# Antibody Fv mutations against a Xanthomonas DUF1311 domain-containing protein

Target, a DUF1311 domain-containing protein from Xanthomonas: MRARRDIALAVLLTPPGLAEAACTIPAEVDPEHHAGFCALPQEIRAFVARQDVCTHFAGEEPYAAARRRELETAMAKYCDGNEATWATLRAKYRQNPLRDAWLDRYGEDAGLDVP

Starting Fv, numbered sequentially along each chain: VH: EVQLVQSGPELKKPGASVKVSCKASGYNFAFSLINWVRQAPGQGLEWMGWIEVYESKPTYADDFKGRFVFSLDTSVSTAYLQISSLKAEDTAVYYCERFNTPPNWGQGTLVTVSS VL: DIQVTQSPSSLSASVGDRVTITCITSTDVEDWLNWYQQKPGKVPKLLISGGSTLQPGVPSRFSGSGSGTDFTLTISSLQPEDVATYYCLQGLKFPFTFGQGTKVEIK

Predicted structure:
């Protein structure tokens, strides 16, 4: 359950009073997910960044055995707990039509809406 | 459209340092695995190691631990090979190669070390 | 280190000939063996991965076989554009090691 605590802690650690004029989209976020990203709550942005990392490592085809082992470690690091966090986010934002629609499209694109 | 463009040839004296650049374009550099491969004049290929970009994690072949350093500048999508305390036997073409299907190769950088 | 011994060091053959190049590894590398082609003055190109998997855009006259310690690259009908040095690479254990190369020429 570390992802839920990390997301909540990240929101709480955002310095109050910093005048951020523009959102910087993390490099790990797939360009297909950039539209509307900066309007999302921080916990959704953090989840999308983490899930996009998971998706990239899970999709790599290793050409060396040592790389296969590295990918297994990376997938554990960036994928573990994501299904539970996803379910929590979908439940939390179900009553927000704009957020729910964004999450619905993201879940389809990322392959997360498998019961 | 994926390209790896390396810096130009270098002529150096023994004891100097050199930094070879490998600028990537046409894909998301954040998820690169960059190999470095050496080829001395008239000789075969030698694997030097690789760097995984997202976690900035280098792995070196034993013969290249020490004087050879892999580094990154992700803001300009560039990988670097730095060689310190240059020796005559460091004279070679140095290739960067993106680990992918199919892989992409830089054009090579000739480093010549002579008094 | 896993030693990779490639044979022959060079060969000369006629257009249309069947050409075979072998790699012997000092220990079992399963199927973690790649074949590369380097044409004169060009960068290396991956032909075969995993012992036998032909890469996209590589002509079907190229094939790879073997596993464990004994691997073969075959060119079923040598063409003039196949003049190159061929290398194998084991990818099971660090450090990854290349064979010393096989130079292929046309008679």
């Amino acid at each position: 359950m570390r992802a839920r605590r990390d997301i909540a802690l990240a929101v709480l650690l955002t310095p109050p009073g910093l005048a951020e004029a523009a959102c910087t989209i993390p490099a790990e976020v797939d360009p297909e997910h950039h539209a509307g990203f900066c309007a999302l709550p921080q916990e959704i942005r953090a989840f999308v960044a983490r899930q996009d990392v998971c998706t990239h490592f899970a999709g790599e085809e290793p050409y060396a055995a040592a790389r296969r082992r590295e990918l297994e470690t990376a997938m554990a690091k960036y994928c573990d707990g994501n299904e539970a966090t996803w379910a929590t986010l979908r439940a939390k934002y179900r009553q927000n039509p704009l957020r729910d629609a964004w999450l619905d499209r993201y879940g389809e694109d990322a392959g997360l809406d498998v019961p | 459209e994926v390209q790896l463009v390396q810096s130009g040839p270098e002529l150096k004296k023994p004891g100097a340092s050199v930094k070879v650049s490998c600028k990537a374009s046409g894909y998301n550099f954040a998820f690169s695995l960059i190999n470095w491969v050496r080829q001395a004049p008239g000789q075969g290929l030698e694997w030097m190691g690789w760097i995984e970009v997202y976690e900035s994690k280098p792995t070196y072949a034993d013969d290249f631990k020490g004087r050879f350093v892999f580094s990154l500048d992700t803001s300009v999508s560039t990988a670097y090979l730095q060689i310190s305390s240059l020796k005559a036997e460091d004279t070679a073409v140095y290739y960067c190669e993106r680990f992918n299907t199919p892989p992409n190769w830089g054009q090579g950088t000739l480093v010549t070390v002579s008094s | 280190d896993i030693q990779v011994t490639q044979s022959p060091s060079s060969l000369s053959a006629s257009v249309g000939d069947r050409v075979t190049i072998t790699c012997i590894t000092s220990t079992d590398v399963e199927d973690w063996l790649n074949w590369y082609q380097q044409k004169p003055g060009k960068v290396p190109k991956l032909l075969i991965s995993g012992g036998s998997t032909l890469q996209p855009g590589v002509p079907s006259r190229f094939s790879g076989s073997g596993s464990g310690t004994d691997f073969t690259l075959t060119i079923s009908s040598l063409q003039p554009e196949d003049v190159a040095t061929y290398y194998c690479l084991q990818g099971l254990k660090f450090p990854f090691t290349f064979g010393q190369g096989t130079k292929v020429e046309i008679k």

All structures here are computed predictions, and outcomes come from scoring their interfaces rather than from measurement.

## Heavy-chain L33G

Heavy-chain L33G is inferior by the score to the starting design, which remains the current lead. The CDR-H1 leucine rests against target R67, whereas glycine hardly reaches it. Losing this nonpolar support for the long arginine side chain is a likely cause, although CDR-H3 contacts also shift.

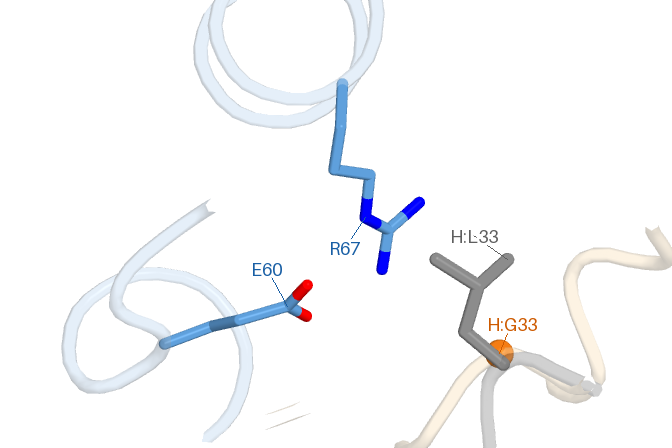
Heavy-chain L33G near target E60 and R67, with the old side chain gray, the new one orange and target residues blue. The close-ups each come from a single predicted structure, whose polar contacts are dashed; the text goes by what most predictions agree on, which may be fewer bonds.

## Heavy-chain F31Y + heavy-chain E55T + light-chain G91R

Predicted binding is reduced with heavy-chain F31Y + heavy-chain E55T + light-chain G91R. In the current lead, heavy-chain F31 lies against target E28, V53 and H56, heavy-chain E55 forms a salt bridge with target K77, and light-chain G91 shares a backbone hydrogen bond with target A65. The variant cannot be placed reliably, so its contacts offer no explanation.

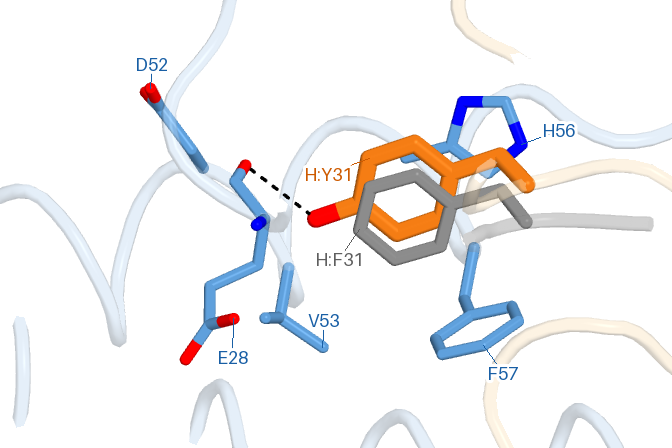
Heavy-chain F31Y with target E28, D52, V53, H56 and F57.

## Light-chain G91A

Light-chain G91A improves predicted binding and becomes the current lead. This CDR-L3 position keeps its backbone hydrogen bond to target A65, and the added methyl group meets target A64, plausibly filling a small gap. Heavy-chain W50 and F99 gain contacts with target A66 and A64 respectively, while target Y63 exchanges a hydrogen bond with heavy-chain T101 for one with heavy-chain N100.

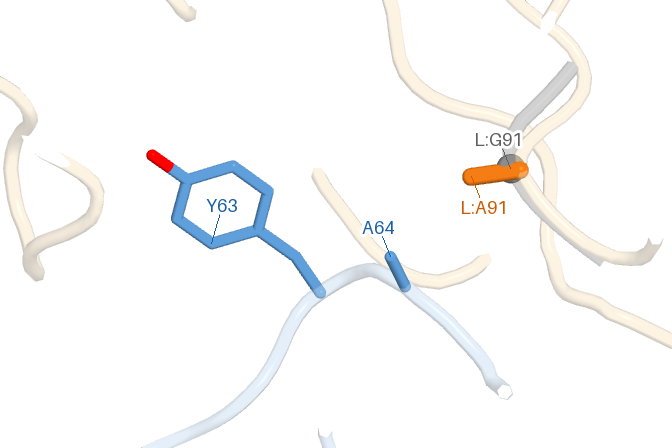
Light-chain G91A beside target Y63 and A64.

## Light-chain L92G

The light-chain L92G variant is inferior by the score and is dropped. Leucine only grazes target A65 and R69, and glycine still grazes A65, so direct contacts explain little. Glycine may loosen CDR-L3, which would fit the loss of contact between light-chain F94 and target A66.

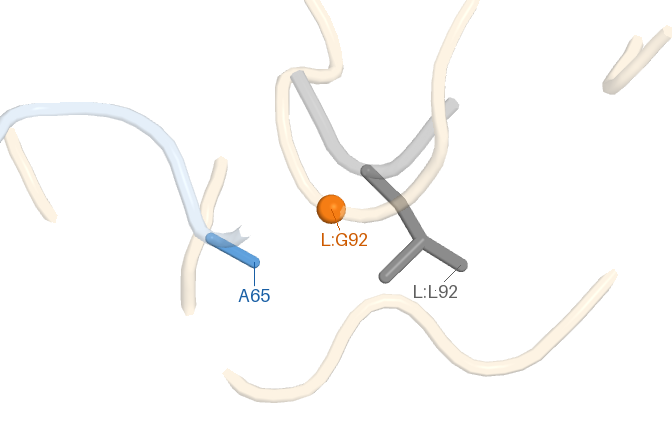
Light-chain L92G beside target A65.

## Heavy-chain P103N

Heavy-chain P103N is superior by the score and is carried forward. Both proline and asparagine lie against target Y63, so the benefit may be indirect, perhaps from freeing the CDR-H3 backbone. Heavy-chain T101 regains its hydrogen bond to target Y63 and light-chain W32 reaches target P62, although heavy-chain F99 lets go of target P62, A64 and R67.

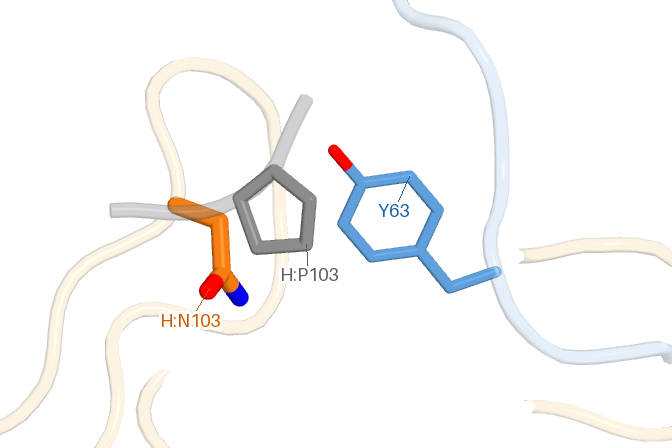
Heavy-chain P103N next to target Y63.

## Heavy-chain Y54F

With heavy-chain Y54F, predicted binding is essentially unchanged, and the current lead stands. Either ring at this CDR-H2 position sits against target E28, V53, F57 and Y78. The hydroxyl appears dispensable on this largely hydrophobic patch.

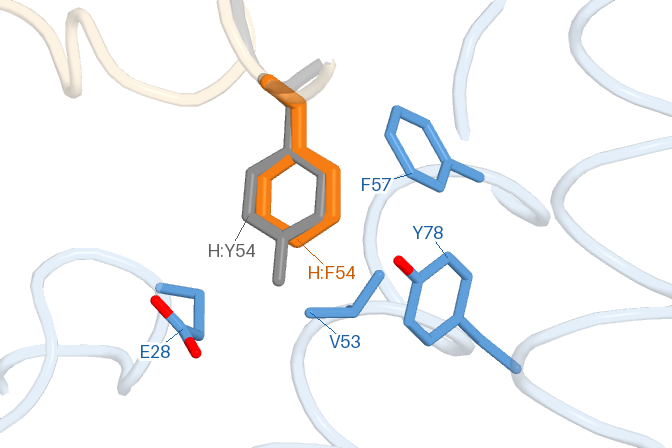
Heavy-chain Y54F among target E28, V53, F57 and Y78.

## Heavy-chain F99L + light-chain W32Y + light-chain A91L

Heavy-chain F99L + light-chain W32Y + light-chain A91L scores about level with the current lead and is not kept. Heavy-chain L99 still meets target Y63, and light-chain L91 now reaches it too. Light-chain Y32 gives up target P62 but hydrogen-bonds to target R68. Meanwhile, target Y63 loses heavy-chain N103 and light-chain N34 and S49, so gains and losses may cancel.

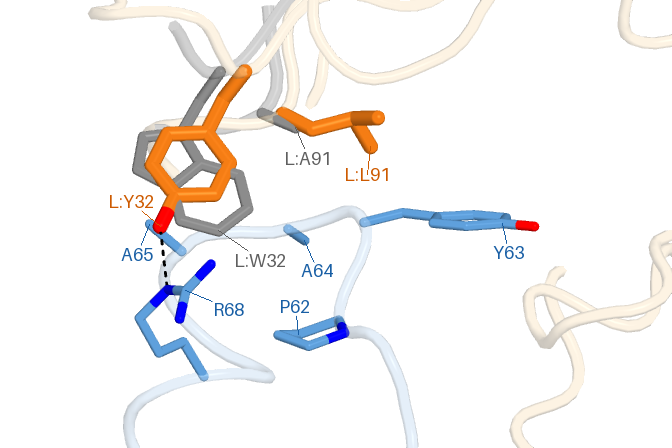
Light-chain W32Y + A91L with target P62, Y63, A64, A65 and R68.

## Heavy-chain E52N

Heavy-chain E52N leaves predicted binding about the same, so the current lead is retained. Glutamate only skims target F57, R67 and E70, while the neutral amide hydrogen-bonds to E70. Heavy-chain Y54 gains a hydrogen bond to target Y78, but heavy-chain E55 loses its polar links to target K77 and Y78, possibly offsetting the gains.

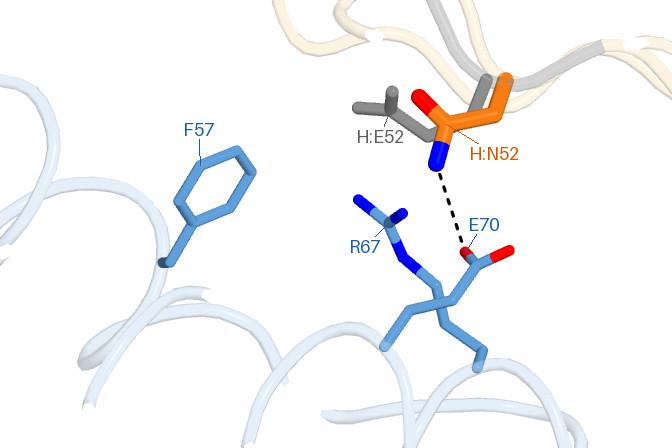
Heavy-chain E52N near target F57, R67 and E70.

## Light-chain N34M

Light-chain N34M is comparable by the score and is set aside. Asparagine hydrogen-bonds to the backbone of target Y63, whereas methionine leans against that residue. Nonpolar contact seems to compensate for the lost bond.

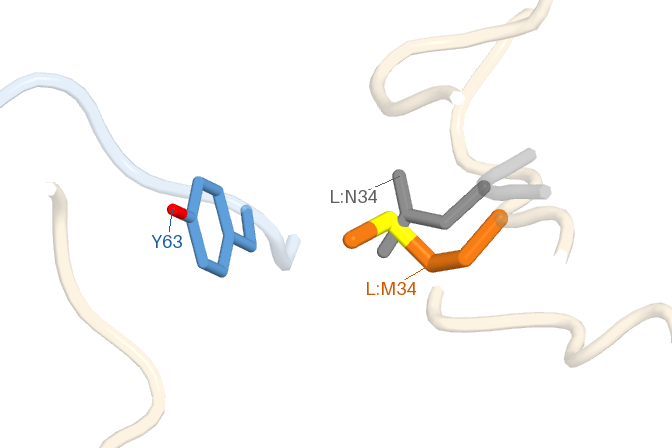
Light-chain N34M beside target Y63.

## Heavy-chain A30I + E52N + Y54F

Predicted binding is improved by heavy-chain A30I + E52N + Y54F, and all three mutations enter the current lead. Where alanine scarcely reaches target A27, the larger isoleucine covers both A27 and E28. Heavy-chain N52 hydrogen-bonds to target E70, and heavy-chain F54 keeps target V53, F57 and Y78 while releasing E28. Heavy-chain E55 again loses its polar links.

Since E52N and Y54F are each neutral alone, the isoleucine is a plausible contributor. It is not tested separately, however, so the gain belongs to the combination.

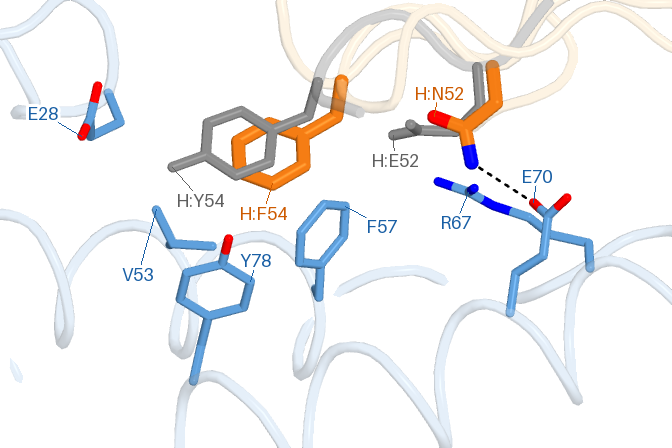
Heavy-chain E52N + Y54F with target E28, V53, F57, R67, E70 and Y78.

## Heavy-chain T101V

Heavy-chain T101V makes no appreciable difference to the score and is not adopted. Valine has nearly the shape of threonine but no hydroxyl, and it replaces the hydrogen bond to target Y63 with nonpolar contact. That bond appears optional.

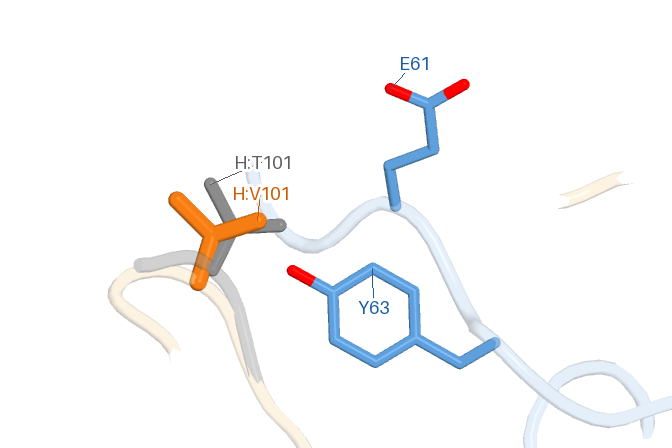
Heavy-chain T101V near target E61 and Y63.

## Heavy-chain F31I + L33Y + F54L

Heavy-chain F31I + L33Y + F54L sharply reduces predicted binding and is discarded. Heavy-chain F31 spans target E28, V53, H56 and F57, of which isoleucine retains only H56, and heavy-chain L54 loses target V53. New hydrogen bonds form, including heavy-chain Y33 to target E70, and heavy-chain E55 recovers its salt bridge. These polar gains apparently cannot replace the broad aromatic contact, though no single mutation can be blamed.

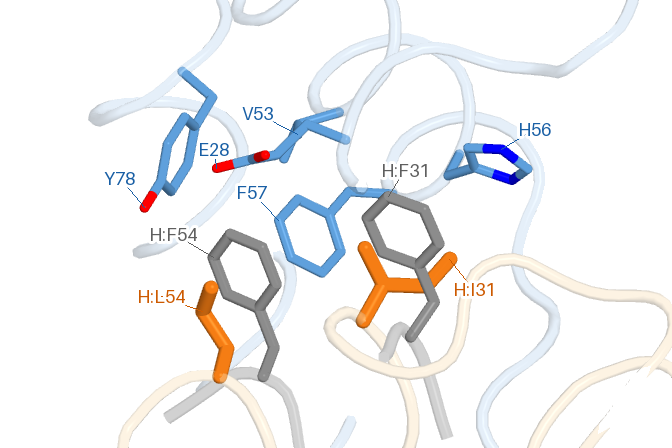
Heavy-chain F31I + F54L with target E28, V53, H56, F57 and Y78.

## Light-chain L92A

Predicted binding is effectively unchanged by light-chain L92A, and leucine stays. Both residues make only glancing contact with target A65. Given the earlier loss with glycine, this suggests that backbone restraint matters more here than side-chain bulk.

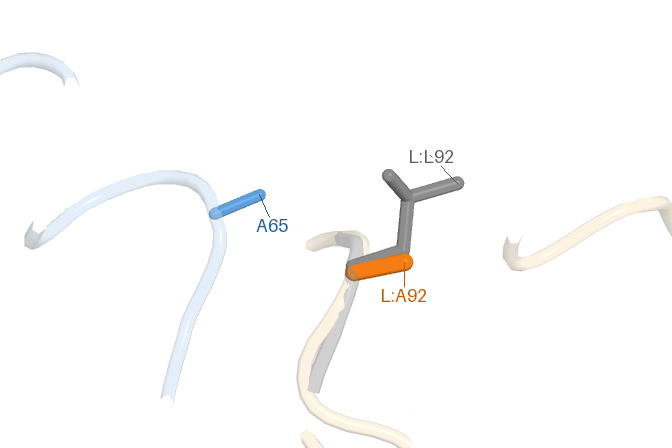
Light-chain L92A beside target A65, with the old binder laid onto the new pose.

## Heavy-chain I30A + heavy-chain N103P + light-chain A91G

Heavy-chain I30A + heavy-chain N103P + light-chain A91G, which restores three starting residues, is far inferior by the score and is rejected. Heavy-chain A30 loses target E28 and only brushes A27, and light-chain G91 loses target A64. Heavy-chain P103 still meets target Y63, but CDR-H3 hydrogen bonds to target E60 and Y63 disappear. Heavy-chain F99 recovers target P62, A64 and R67 without rescuing the variant. The result supports the three replaced residues as a group.

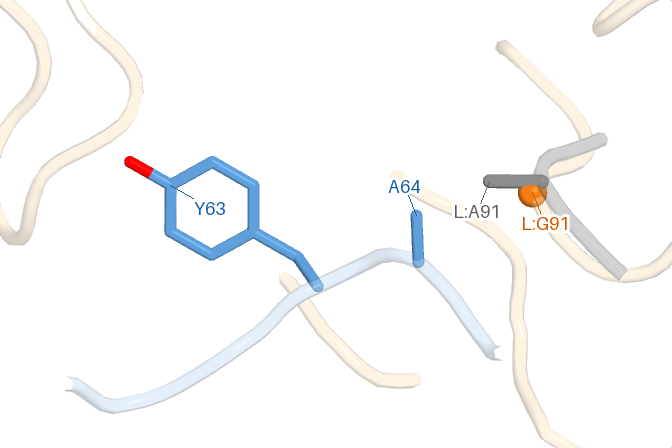
Light-chain A91G beside target Y63 and A64.

## Heavy-chain T101W

Heavy-chain T101W roughly ties with the current lead, which keeps its threonine. Tryptophan gives up the hydrogen bond to target Y63 and, despite its size, hardly engages that residue. As with valine, the position seems permissive.

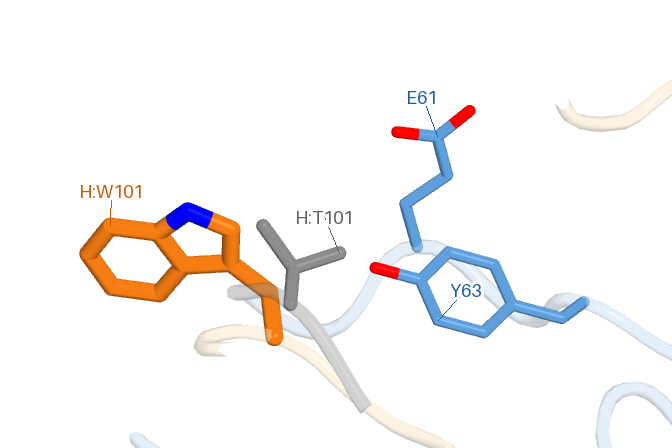
Heavy-chain T101W near target E61 and Y63.

## Heavy-chain F54G

Heavy-chain F54G reduces predicted binding and is not carried forward. The phenyl ring nestles against target V53, F57 and Y78, while glycine makes no lasting target contact. With tyrosine and phenylalanine scoring alike, the likely requirement is a side chain that covers this hydrophobic patch.

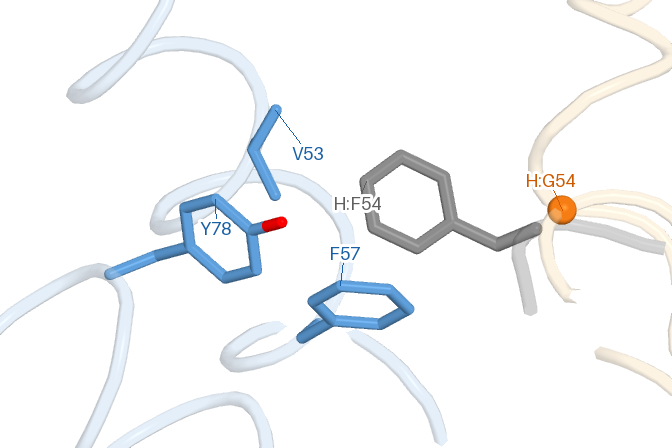
Heavy-chain F54G with target V53, F57 and Y78.

## The final design and what the target favors

The best design carries heavy-chain A30I + E52N + Y54F + P103N and light-chain G91A. It is far superior to the start by the score, and its interface is predicted with confidence.

Final sequence: VH: EVQLVQSGPELKKPGASVKVSCKASGYNFIFSLINWVRQAPGQGLEWMGWINVFESKPTYADDFKGRFVFSLDTSVSTAYLQISSLKAEDTAVYYCERFNTPNNWGQGTLVTVSS VL: DIQVTQSPSSLSASVGDRVTITCITSTDVEDWLNWYQQKPGKVPKLLISGGSTLQPGVPSRFSGSGSGTDFTLTISSLQPEDVATYYCLQALKFPFTFGQGTKVEIK

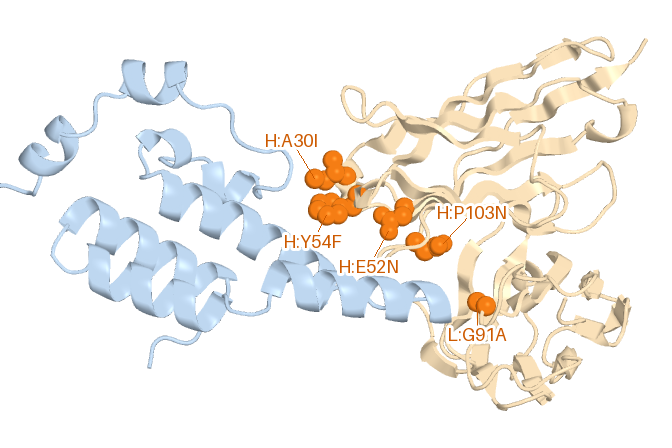
The final complex, with the target pale blue, the binder pale orange and side chains that differ from the start as orange spheres.

The predictions favor aromatic coverage of the helical surface formed by target V53, H56, F57 and Y78, supplied by heavy-chain F31 and either phenylalanine or tyrosine at heavy-chain 54. Nearby, they favor heavy-chain L33 against target R67. Hydrophobic heavy-chain I30 over target A27 and E28 is favored in combination with heavy-chain F54 and N52, whose neutral amide faces target E70.

The target loop around Y63 and A64 and the start of the following helix carry much of the remaining interface, surrounded by light-chain W32, F94 and F96 and heavy-chain W50 and F99. Here the predictions prefer alanine to glycine at light-chain 91, which adds contact with target A64 while preserving the backbone bond to A65, and asparagine to proline at heavy-chain 103. Heavy-chain 101 and light-chain 34 accept either polar or nonpolar partners for target Y63.

The predictions disfavor glycine at heavy-chain 33 and 54 and light-chain 91 and 92. They also disfavor replacing both rings at heavy-chain 31 and 54 with aliphatic side chains while enlarging heavy-chain 33, even when new hydrogen bonds form.